# Side-chain requirements of a minibinder against a DUF2726 protein

A binder at this site on the DUF2726 domain-containing protein from Enterobacteriaceae has to meet two kinds of chemistry at once. A target loop mixes negatively charged glutamates with nonpolar residues, and the adjoining helix presents aliphatic side chains beside polar and charged ones. The binder must cover the nonpolar surface while leaving the charges access to water or to a suitable partner.

Target sequence: MDEHDQQADINADADENAALDGLSEYFIKKNTILPKVLMDLYVRLSAVFSGQYIIAPQVLARDLVELELEDEPVAPVDVLQAQQYADEFVFDFVLSDAHTGELVLAMINEDAISAQPEGEFIIALFKRTHIPVFRYETLSGLDDNALAVNIAESIDDGRFS

Starting minibinder sequence: GLTLPPDFTRAEKEMYLRSARDFIYRNARNRAAARPGSRPAQRYQRRVDYFKRVEALVEEALA

Backbone model:
């Protein structure tokens, strides 16, 4: 490679950097990734379940279900709509077993279910697929023991329903 | 056969086309990463085949 080829490599890097500079003016750093209410809940969940569960915030429903096509649906729009709902519905937290990675429980605020047209569909889907869902309104009145009991009940109800 | 809603708008058809193509891509990628001939690879292939038929149906509806 001669000097001309090295200059071409430098110019390609400069062109890529200029493109990134142009795009960067449309983006800013987010101040936080979670609102304070969810940060507070995360801290509580970590204190209660440290070592037992992995706690993942802001999990899309699509990552918790799998499409099975043993018998092909005749209305593919319904399948596509269900997948789009799963792509848009976000659970506040998901608990998985810290040793196996097994999905244990998804957590969602009741207001988020009622605020979105996909919410009731996703809850019904998770009931049918036996994925436990802990639905909560406010947790400020529950101490950590009560929170743990309510979560355990939701796990048992989802597994044995 | 596969059926489509008779009155979906052009914007809805275009949205469903993009969704079908995305699912084809995602499942083809997962099929390629799976052990050839395994049950997961077969499931991914069934999804690819299904969504390709959906893609064709929606493309015809957009023509």
């Amino acid at each position: 490679m001669d000097e001309h080829d090295q200059q071409a490599d430098i110019n390609a890097d400069a062109d890529e950097n200029a493109a990134l500079d142009g795009l960067s003016e449309y983006f800013i750093k987010k101040n936080t990734i979670l609102p304070k209410v969810l940060m507070d809940l995360y801290v509580r969940l970590s204190a209660v379940f440290s070592g037992q569960y992995i706690i993942a915030p802001q999990v899309l429903a699509r990552d918790l279900v799998e499409l099975e096509l043993e018998d092909e649906p005749v209305a593919p729009v319904d399948v596509l709509q269900a997948q789009q709902y799963a792509d848009e519905f976000v659970f506040d937290f998901v608990l998985s077993d810290a040793h196996t990675g097994e999905l244990v429980l998804a957590m969602i605020n009741e207001d988020a279910i009622s605020a979105q047209p996909e919410g009731e569909f996703i809850i019904a889907l998770f009931k049918r697929t036996h994925i436990p869902v802990f639905r909560y309104e406010t947790l400020s009145g529950l101490d950590d023991n009560a929170l743990a009991v309510n979560i355990a009940e939701s796990i048992d109800d989802g597994r044995f329903s | 056969g596969l059926t489509l809603p008779p009155d979906f708008t052009r914007a809805e058809k275009e949205m469903y086309l993009r969704s079908a193509r995305d699912f084809i891509y995602r499942n083809a990628r997962n099929r390629a990463a799976a052990r050839p001939g395994s049950r997961p690879a077969q499931r991914y292939q069934r999804r690819v085949d299904y969504f390709k038929r959906v893609e064709a149906l929606v493309e015809e509806a957009l023509a």

The 63-residue binder meets the target through an N-terminal loop and two helices. Each round makes one mutation in the current lead, the best design up to that point, and ranks the variant against it. All structures and binding effects described here are computed, and confirming them would take experiments.

## 1. T3V

T3V, in the binder's N-terminal loop, leaves predicted affinity about the same. Thr3 hydrogen-bonds to the backbone of target Val74 through both its main chain and its hydroxyl. Valine keeps only the main-chain bond, and binder Leu2 also loses contact with Val74. The hydroxyl appears to contribute little, and the starting design remains the current lead.

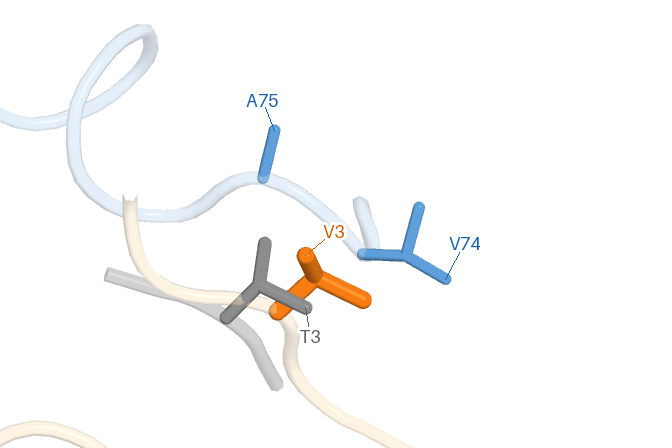
T3V beside target Val74 and Ala75, with the old side chain in gray, the new one in orange and target residues in blue. These views use one predicted model apiece and draw its polar contacts as dashes; the description keeps to bonds found in a majority of the models.

## 2. P5M

The predicted effect of P5M is negative. Pro5, in the same loop, rests against target Val77, whereas the methionine variant cannot be placed reliably on the target. Methionine is also nonpolar, so the missing feature may be proline's compact ring or its restraint of the backbone.

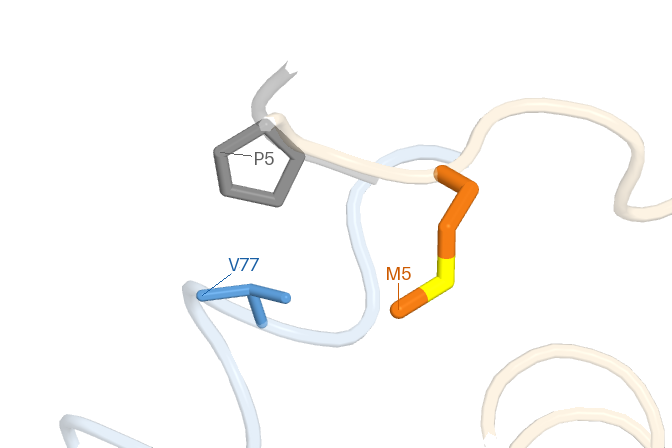
P5M, overlaid on the earlier design's pose, near target Val77.

## 3. P5S

P5S comes out behind in the prediction. A small polar side chain replaces the ring that touches target Val77, and no dependable binding arrangement emerges. Since neither a long nor a short replacement serves, proline's shape and rigidity probably matter. Pro5 stays.

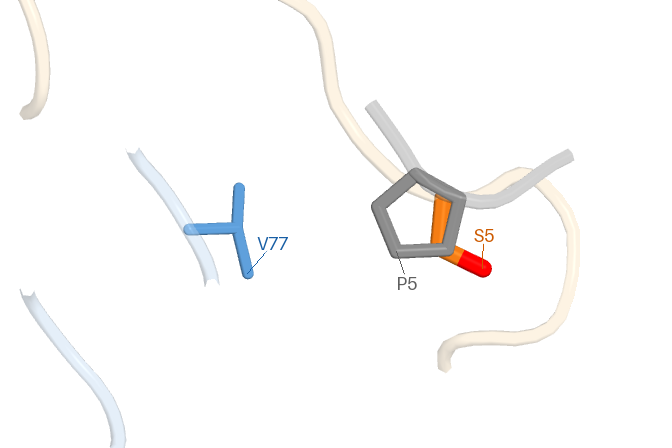
P5S shown with target Val77.

## 4. R43Y

With R43Y, in the binder's second helix, predicted affinity falls. Arg43 forms a salt bridge with Glu66 in the target loop, and the variant's own contacts are uncertain. Tyrosine can donate a hydrogen bond but has no positive charge to offer this acidic stretch, which plausibly accounts for the loss.

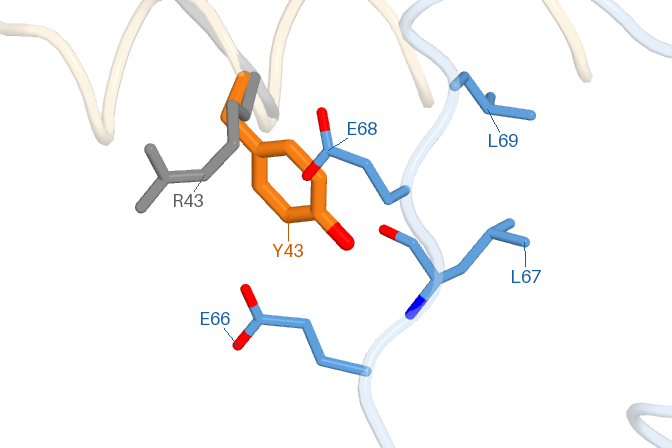
R43Y, superimposed on the earlier design's pose, with target Glu66, Leu67, Glu68 and Leu69.

## 5. F23D

The F23D variant is expected to be a weaker binder. Phe23, in the binder's first helix, lies against target Leu80 and Gln83, while the aspartate variant has no well-defined placement. The mutation removes nonpolar surface and could bring a negative charge near target Asp87, and either might be costly.

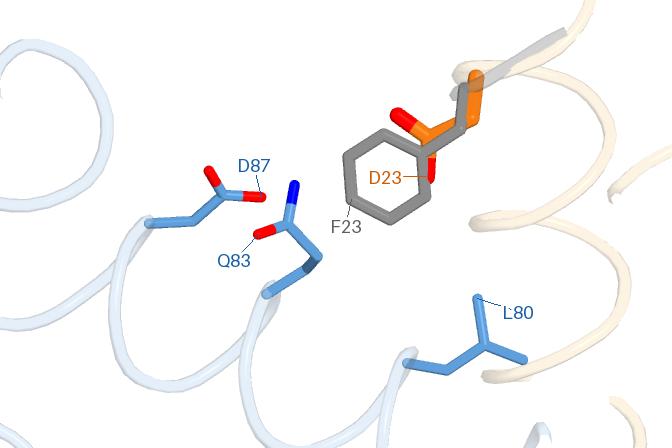
F23D on the earlier design's pose, alongside target Leu80, Gln83 and Asp87.

## 6. F51N

Predicted affinity is lower with F51N. From the binder's second helix, Phe51 reaches Leu67 in the target loop and Val79 and Leu80 in the target helix. The modelled complex is unreliable with asparagine, whose small polar amide is probably a poor cover for this hydrophobic patch.

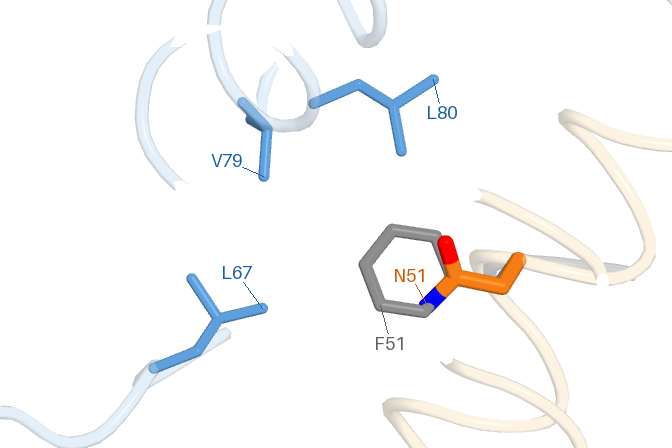
F51N, overlaid on the earlier design's pose, among target Leu67, Val79 and Leu80.

## 7. F23K

F23K has a negative predicted effect. Lysine replaces the ring that contacts target Leu80 and Gln83, and how the variant would dock is unclear. Both charges now fare worse than phenylalanine, suggesting that this position needs nonpolar character even with target Asp87 nearby.

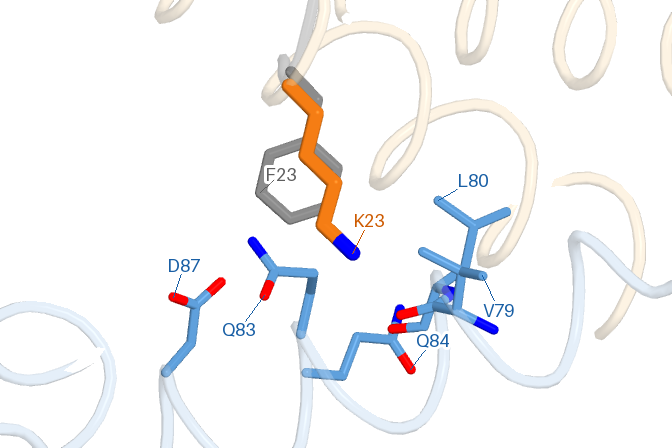
F23K on the earlier design's pose, with target residues including Leu80, Gln83 and Asp87.

## 8. Y16R

The Y16R variant comes out behind the starting design in the prediction. Tyr16, in the binder's first helix, covers target Val77 and Leu80 and hydrogen-bonds to Gln81. No trustworthy contacts can be assigned to the arginine. It can donate hydrogen bonds, but its flexible, charged side chain is likely a poor substitute for a ring against aliphatic residues.

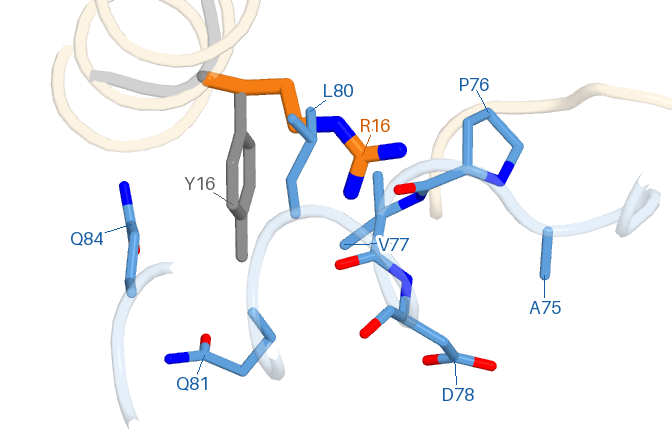
Y16R, superimposed on the earlier design's pose, with target residues including Val77, Leu80 and Gln81.

## 9. F8L

With F8L, predicted affinity rises. Neither phenylalanine nor leucine at this binder loop position makes a persistent contact with the target, so the contacts do not explain the gain. An effect on how the loop settles against the binder itself is conceivable. The F8L variant becomes the current lead.

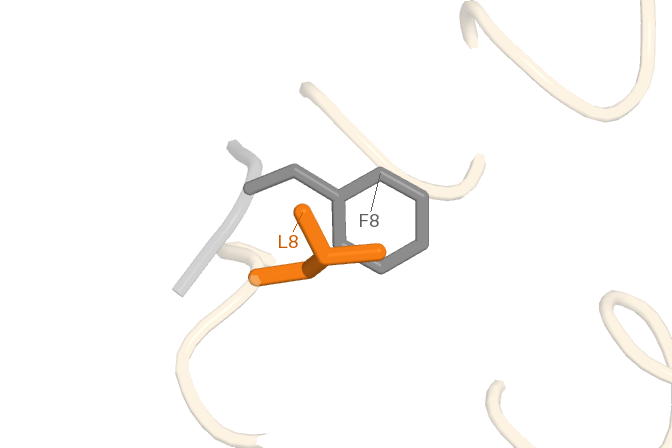
F8L, with no target residue close enough to be drawn.

## 10. R53P

R53P is expected to give a much weaker binder than the current lead. Arg53, in the binder's second helix, pairs with target Glu72, and the proline variant yields no reliable complex. Proline removes the charge and also lacks the amide hydrogen needed for helical hydrogen bonding. The large penalty may combine a lost salt bridge with a distorted helix.

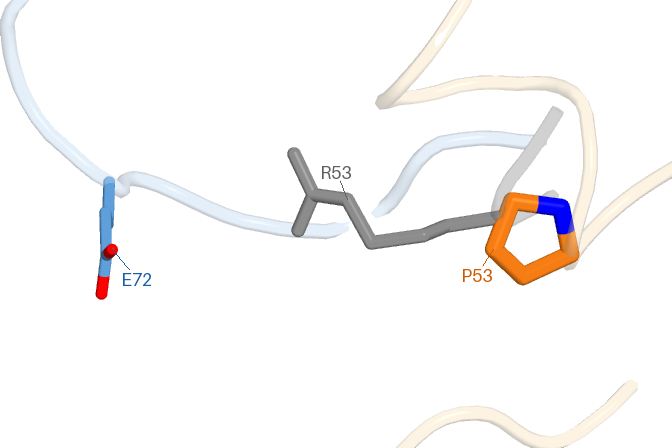
R53P shown with target Glu72.

## 11. F23L

F23L comes out ahead in the prediction. Binder Leu23 keeps the contact with target Gln83 but gives up the one that phenylalanine makes with Leu80, so added contact is not the explanation. Unlike aspartate and lysine, leucine keeps the position nonpolar, and it may fit or support the helix better than the aromatic ring. The current lead now carries F8L+F23L.

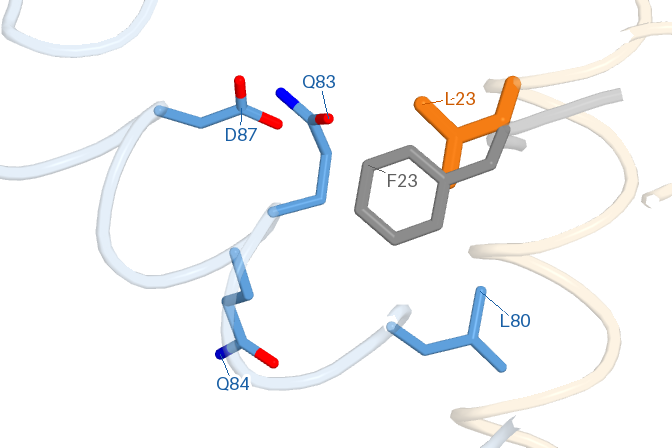
F23L beside target Leu80, Gln83, Gln84 and Asp87.

## 12. R26Y

Predicted affinity falls sharply with R26Y. Arg26, in the binder's first helix, forms a salt bridge with target Asp87 while lying near the like charge of target Arg62. Tyrosine removes both the attraction and the possible repulsion, and the variant's position on the target becomes uncertain. The salt bridge appears to outweigh the repulsion, and the bulky ring may add a cost of its own.

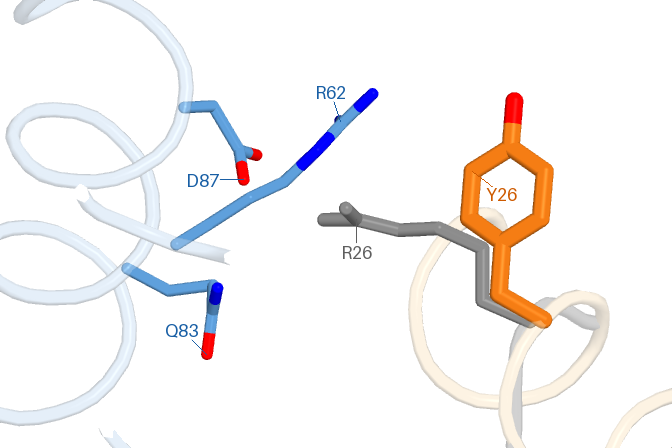
R26Y, overlaid on the earlier design's pose, near target Arg62, Gln83 and Asp87.

## 13. V54L

The predicted effect of V54L is strongly negative. Val54, in the binder's second helix, touches target Pro76, and leucine reaches both Pro76 and Leu80. Elsewhere, binder Thr3 regains a side-chain hydrogen bond to the backbone of target Val74, and binder Asp22 no longer sits near the like charge of target Asp87. These changes look favorable and do not account for the result. One possibility is that the longer side chain crowds a space suited to valine.

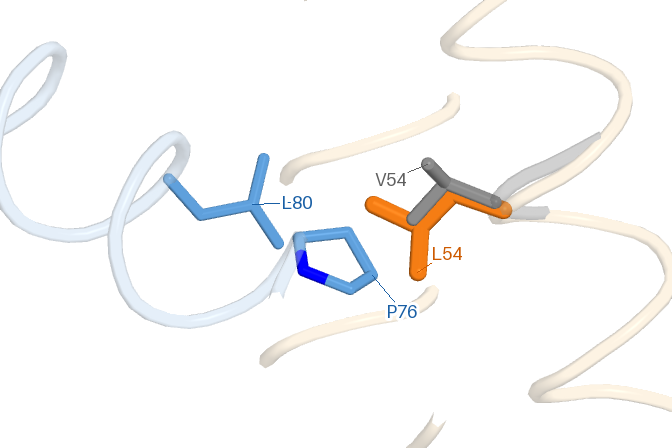
V54L with target Pro76 and Leu80.

## 14. R21L

R21L, in the binder's first helix, lowers predicted affinity. Neither residue engages the target consistently, leaving no direct explanation at the interface. Losing a positive charge might weaken long-range attraction to this acidic target. Arg21 is retained.

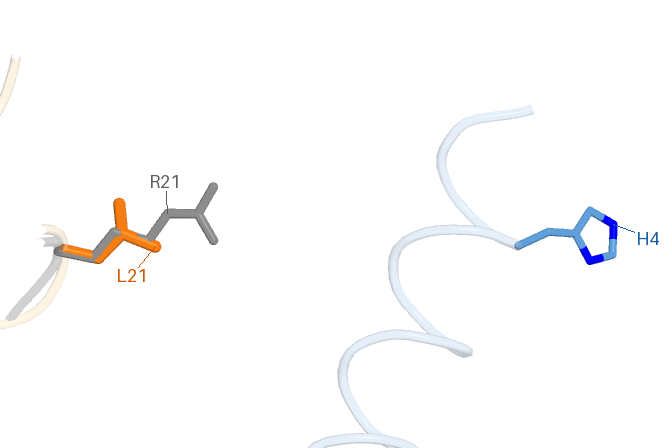
R21L shown with target His4.

## 15. Q42R

The Q42R variant is expected to be a weaker binder. This position in the binder's second helix has no stable target contact before or after the mutation, so the cause is unresolved. Adding positive charge is evidently no general route to higher predicted affinity, even against an acidic protein.

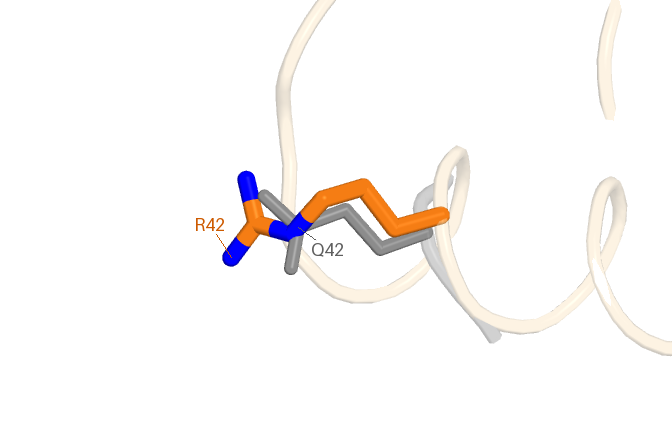
Q42R, with no target residue within drawing range.

## 16. T3F

Predicted affinity is essentially unchanged by T3F. In the current lead, Thr3 holds target Val74 only through a bond between the two backbones. Phenylalanine preserves that bond and adds packing against target Val74 and Ala75. Taken with T3V, this suggests that the main chain does the useful work here. The current lead keeps threonine.

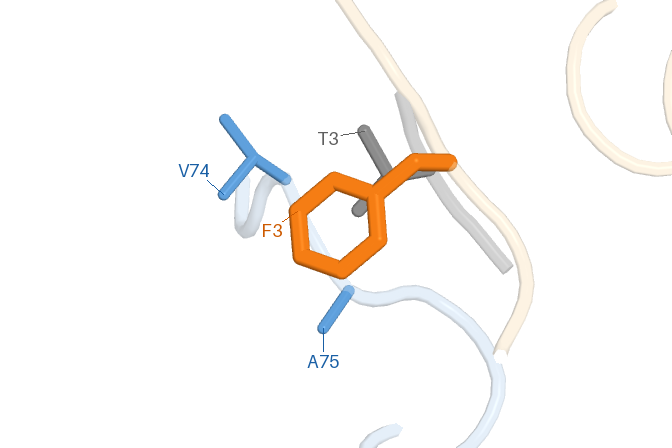
T3F next to target Val74 and Ala75.

## 17. R26H

R26H comes out behind in the prediction. Histidine, shorter and mostly neutral, loses the salt bridge to target Asp87 and makes no lasting contact in its place. Two like-charge pairings also disappear, binder Arg26 with target Arg62 and binder Asp22 with target Asp87, but this relief does not compensate. Both replacements of Arg26 thus point to the value of a long, positive side chain.

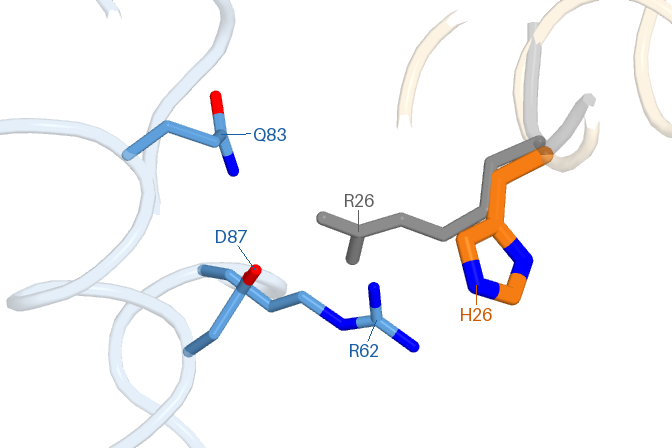
R26H with target Arg62, Gln83 and Asp87.

## 18. L2I

For L2I, predicted affinity is lower. Both leucine and isoleucine at this binder loop position contact target Val74 and Pro76, so the contacts offer no reason for the difference. Isoleucine branches closer to the backbone, which might alter the loop's preferred shape. Leu2 stays.

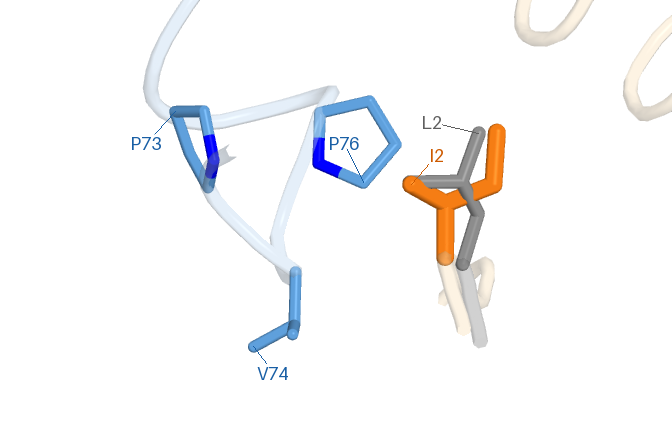
L2I beside target Pro73, Val74 and Pro76.

## 19. R47N

The R47N variant is expected to be a stronger binder. In the current lead, Arg47 of the second helix hydrogen-bonds to the backbone of target Leu67 and lies against Leu67 and Leu69, but lacks the salt bridge to Glu66 seen in the starting design. Asparagine keeps the hydrogen bond and the Leu69 contact while giving up the packing against Leu67.

Nearby, binder Tyr44 gains a hydrogen bond and packing with target Glu66, and binder Phe51 now also reaches target Leu69. The shorter side chain may let these neighbors settle against the target loop. R47N is carried forward.

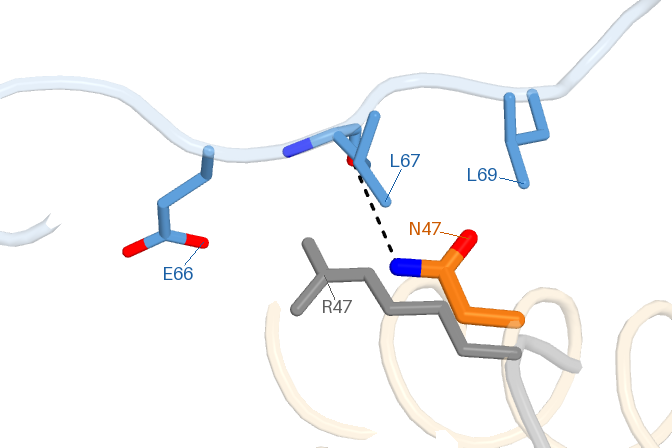
R47N with target Glu66, Leu67 and Leu69.

## The resulting design

The best design overall carries F8L+F23L+R47N. Its predicted affinity is far higher than that of the starting design, and its interface is modelled with confidence.

Final sequence: GLTLPPDLTRAEKEMYLRSARDLIYRNARNRAAARPGSRPAQRYQRNVDYFKRVEALVEEALA

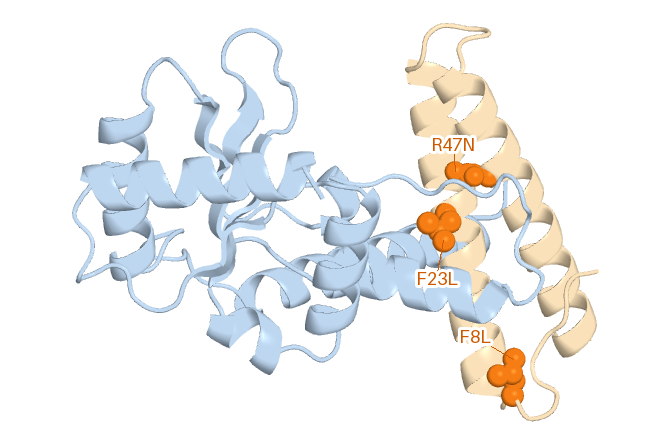
The whole final complex, with the target in pale blue, the binder in pale orange and the side chains of F8L+F23L+R47N as orange spheres.

## What the target asks of a binder

The predictions favor nonpolar side chains of well-matched size over the target's hydrophobic surface. Binder Phe51 spans target Leu67, Leu69, Val79 and Leu80, while binder Tyr16 covers target Val77 and Leu80. The polar or charged replacement tried at each is unfavorable. Binder Tyr50 lies along the target loop and the start of the helix and hydrogen-bonds to the backbone of target Pro73, although no round tests it. Binder position 23 does best with leucine and poorly with either charge, and position 54 strongly prefers valine to the larger leucine.

Around this surface, the predictions favor positive charges with specific partners: binder Arg26 with target Asp87, and binder Arg43 with target Glu66 and Glu68. Binder Arg46 and Arg53 pair with target Glu68 and Glu72, respectively, but the first is untested and the second is replaced only by proline, which confounds charge with helix disruption. At binder position 47, a short amide that keeps the hydrogen bond to the target backbone is preferred to arginine.

In the binder's loop, the preferred residues are Leu2, Pro5 and Leu8, the last without direct target contact, while position 3 accepts varied side chains that preserve its backbone bond to target Val74. On these predictions, the changes to avoid are polar or charged residues at the nonpolar contacts, removal of paired arginines, proline within the second helix, and bulk or charge added on the assumption that more must be better.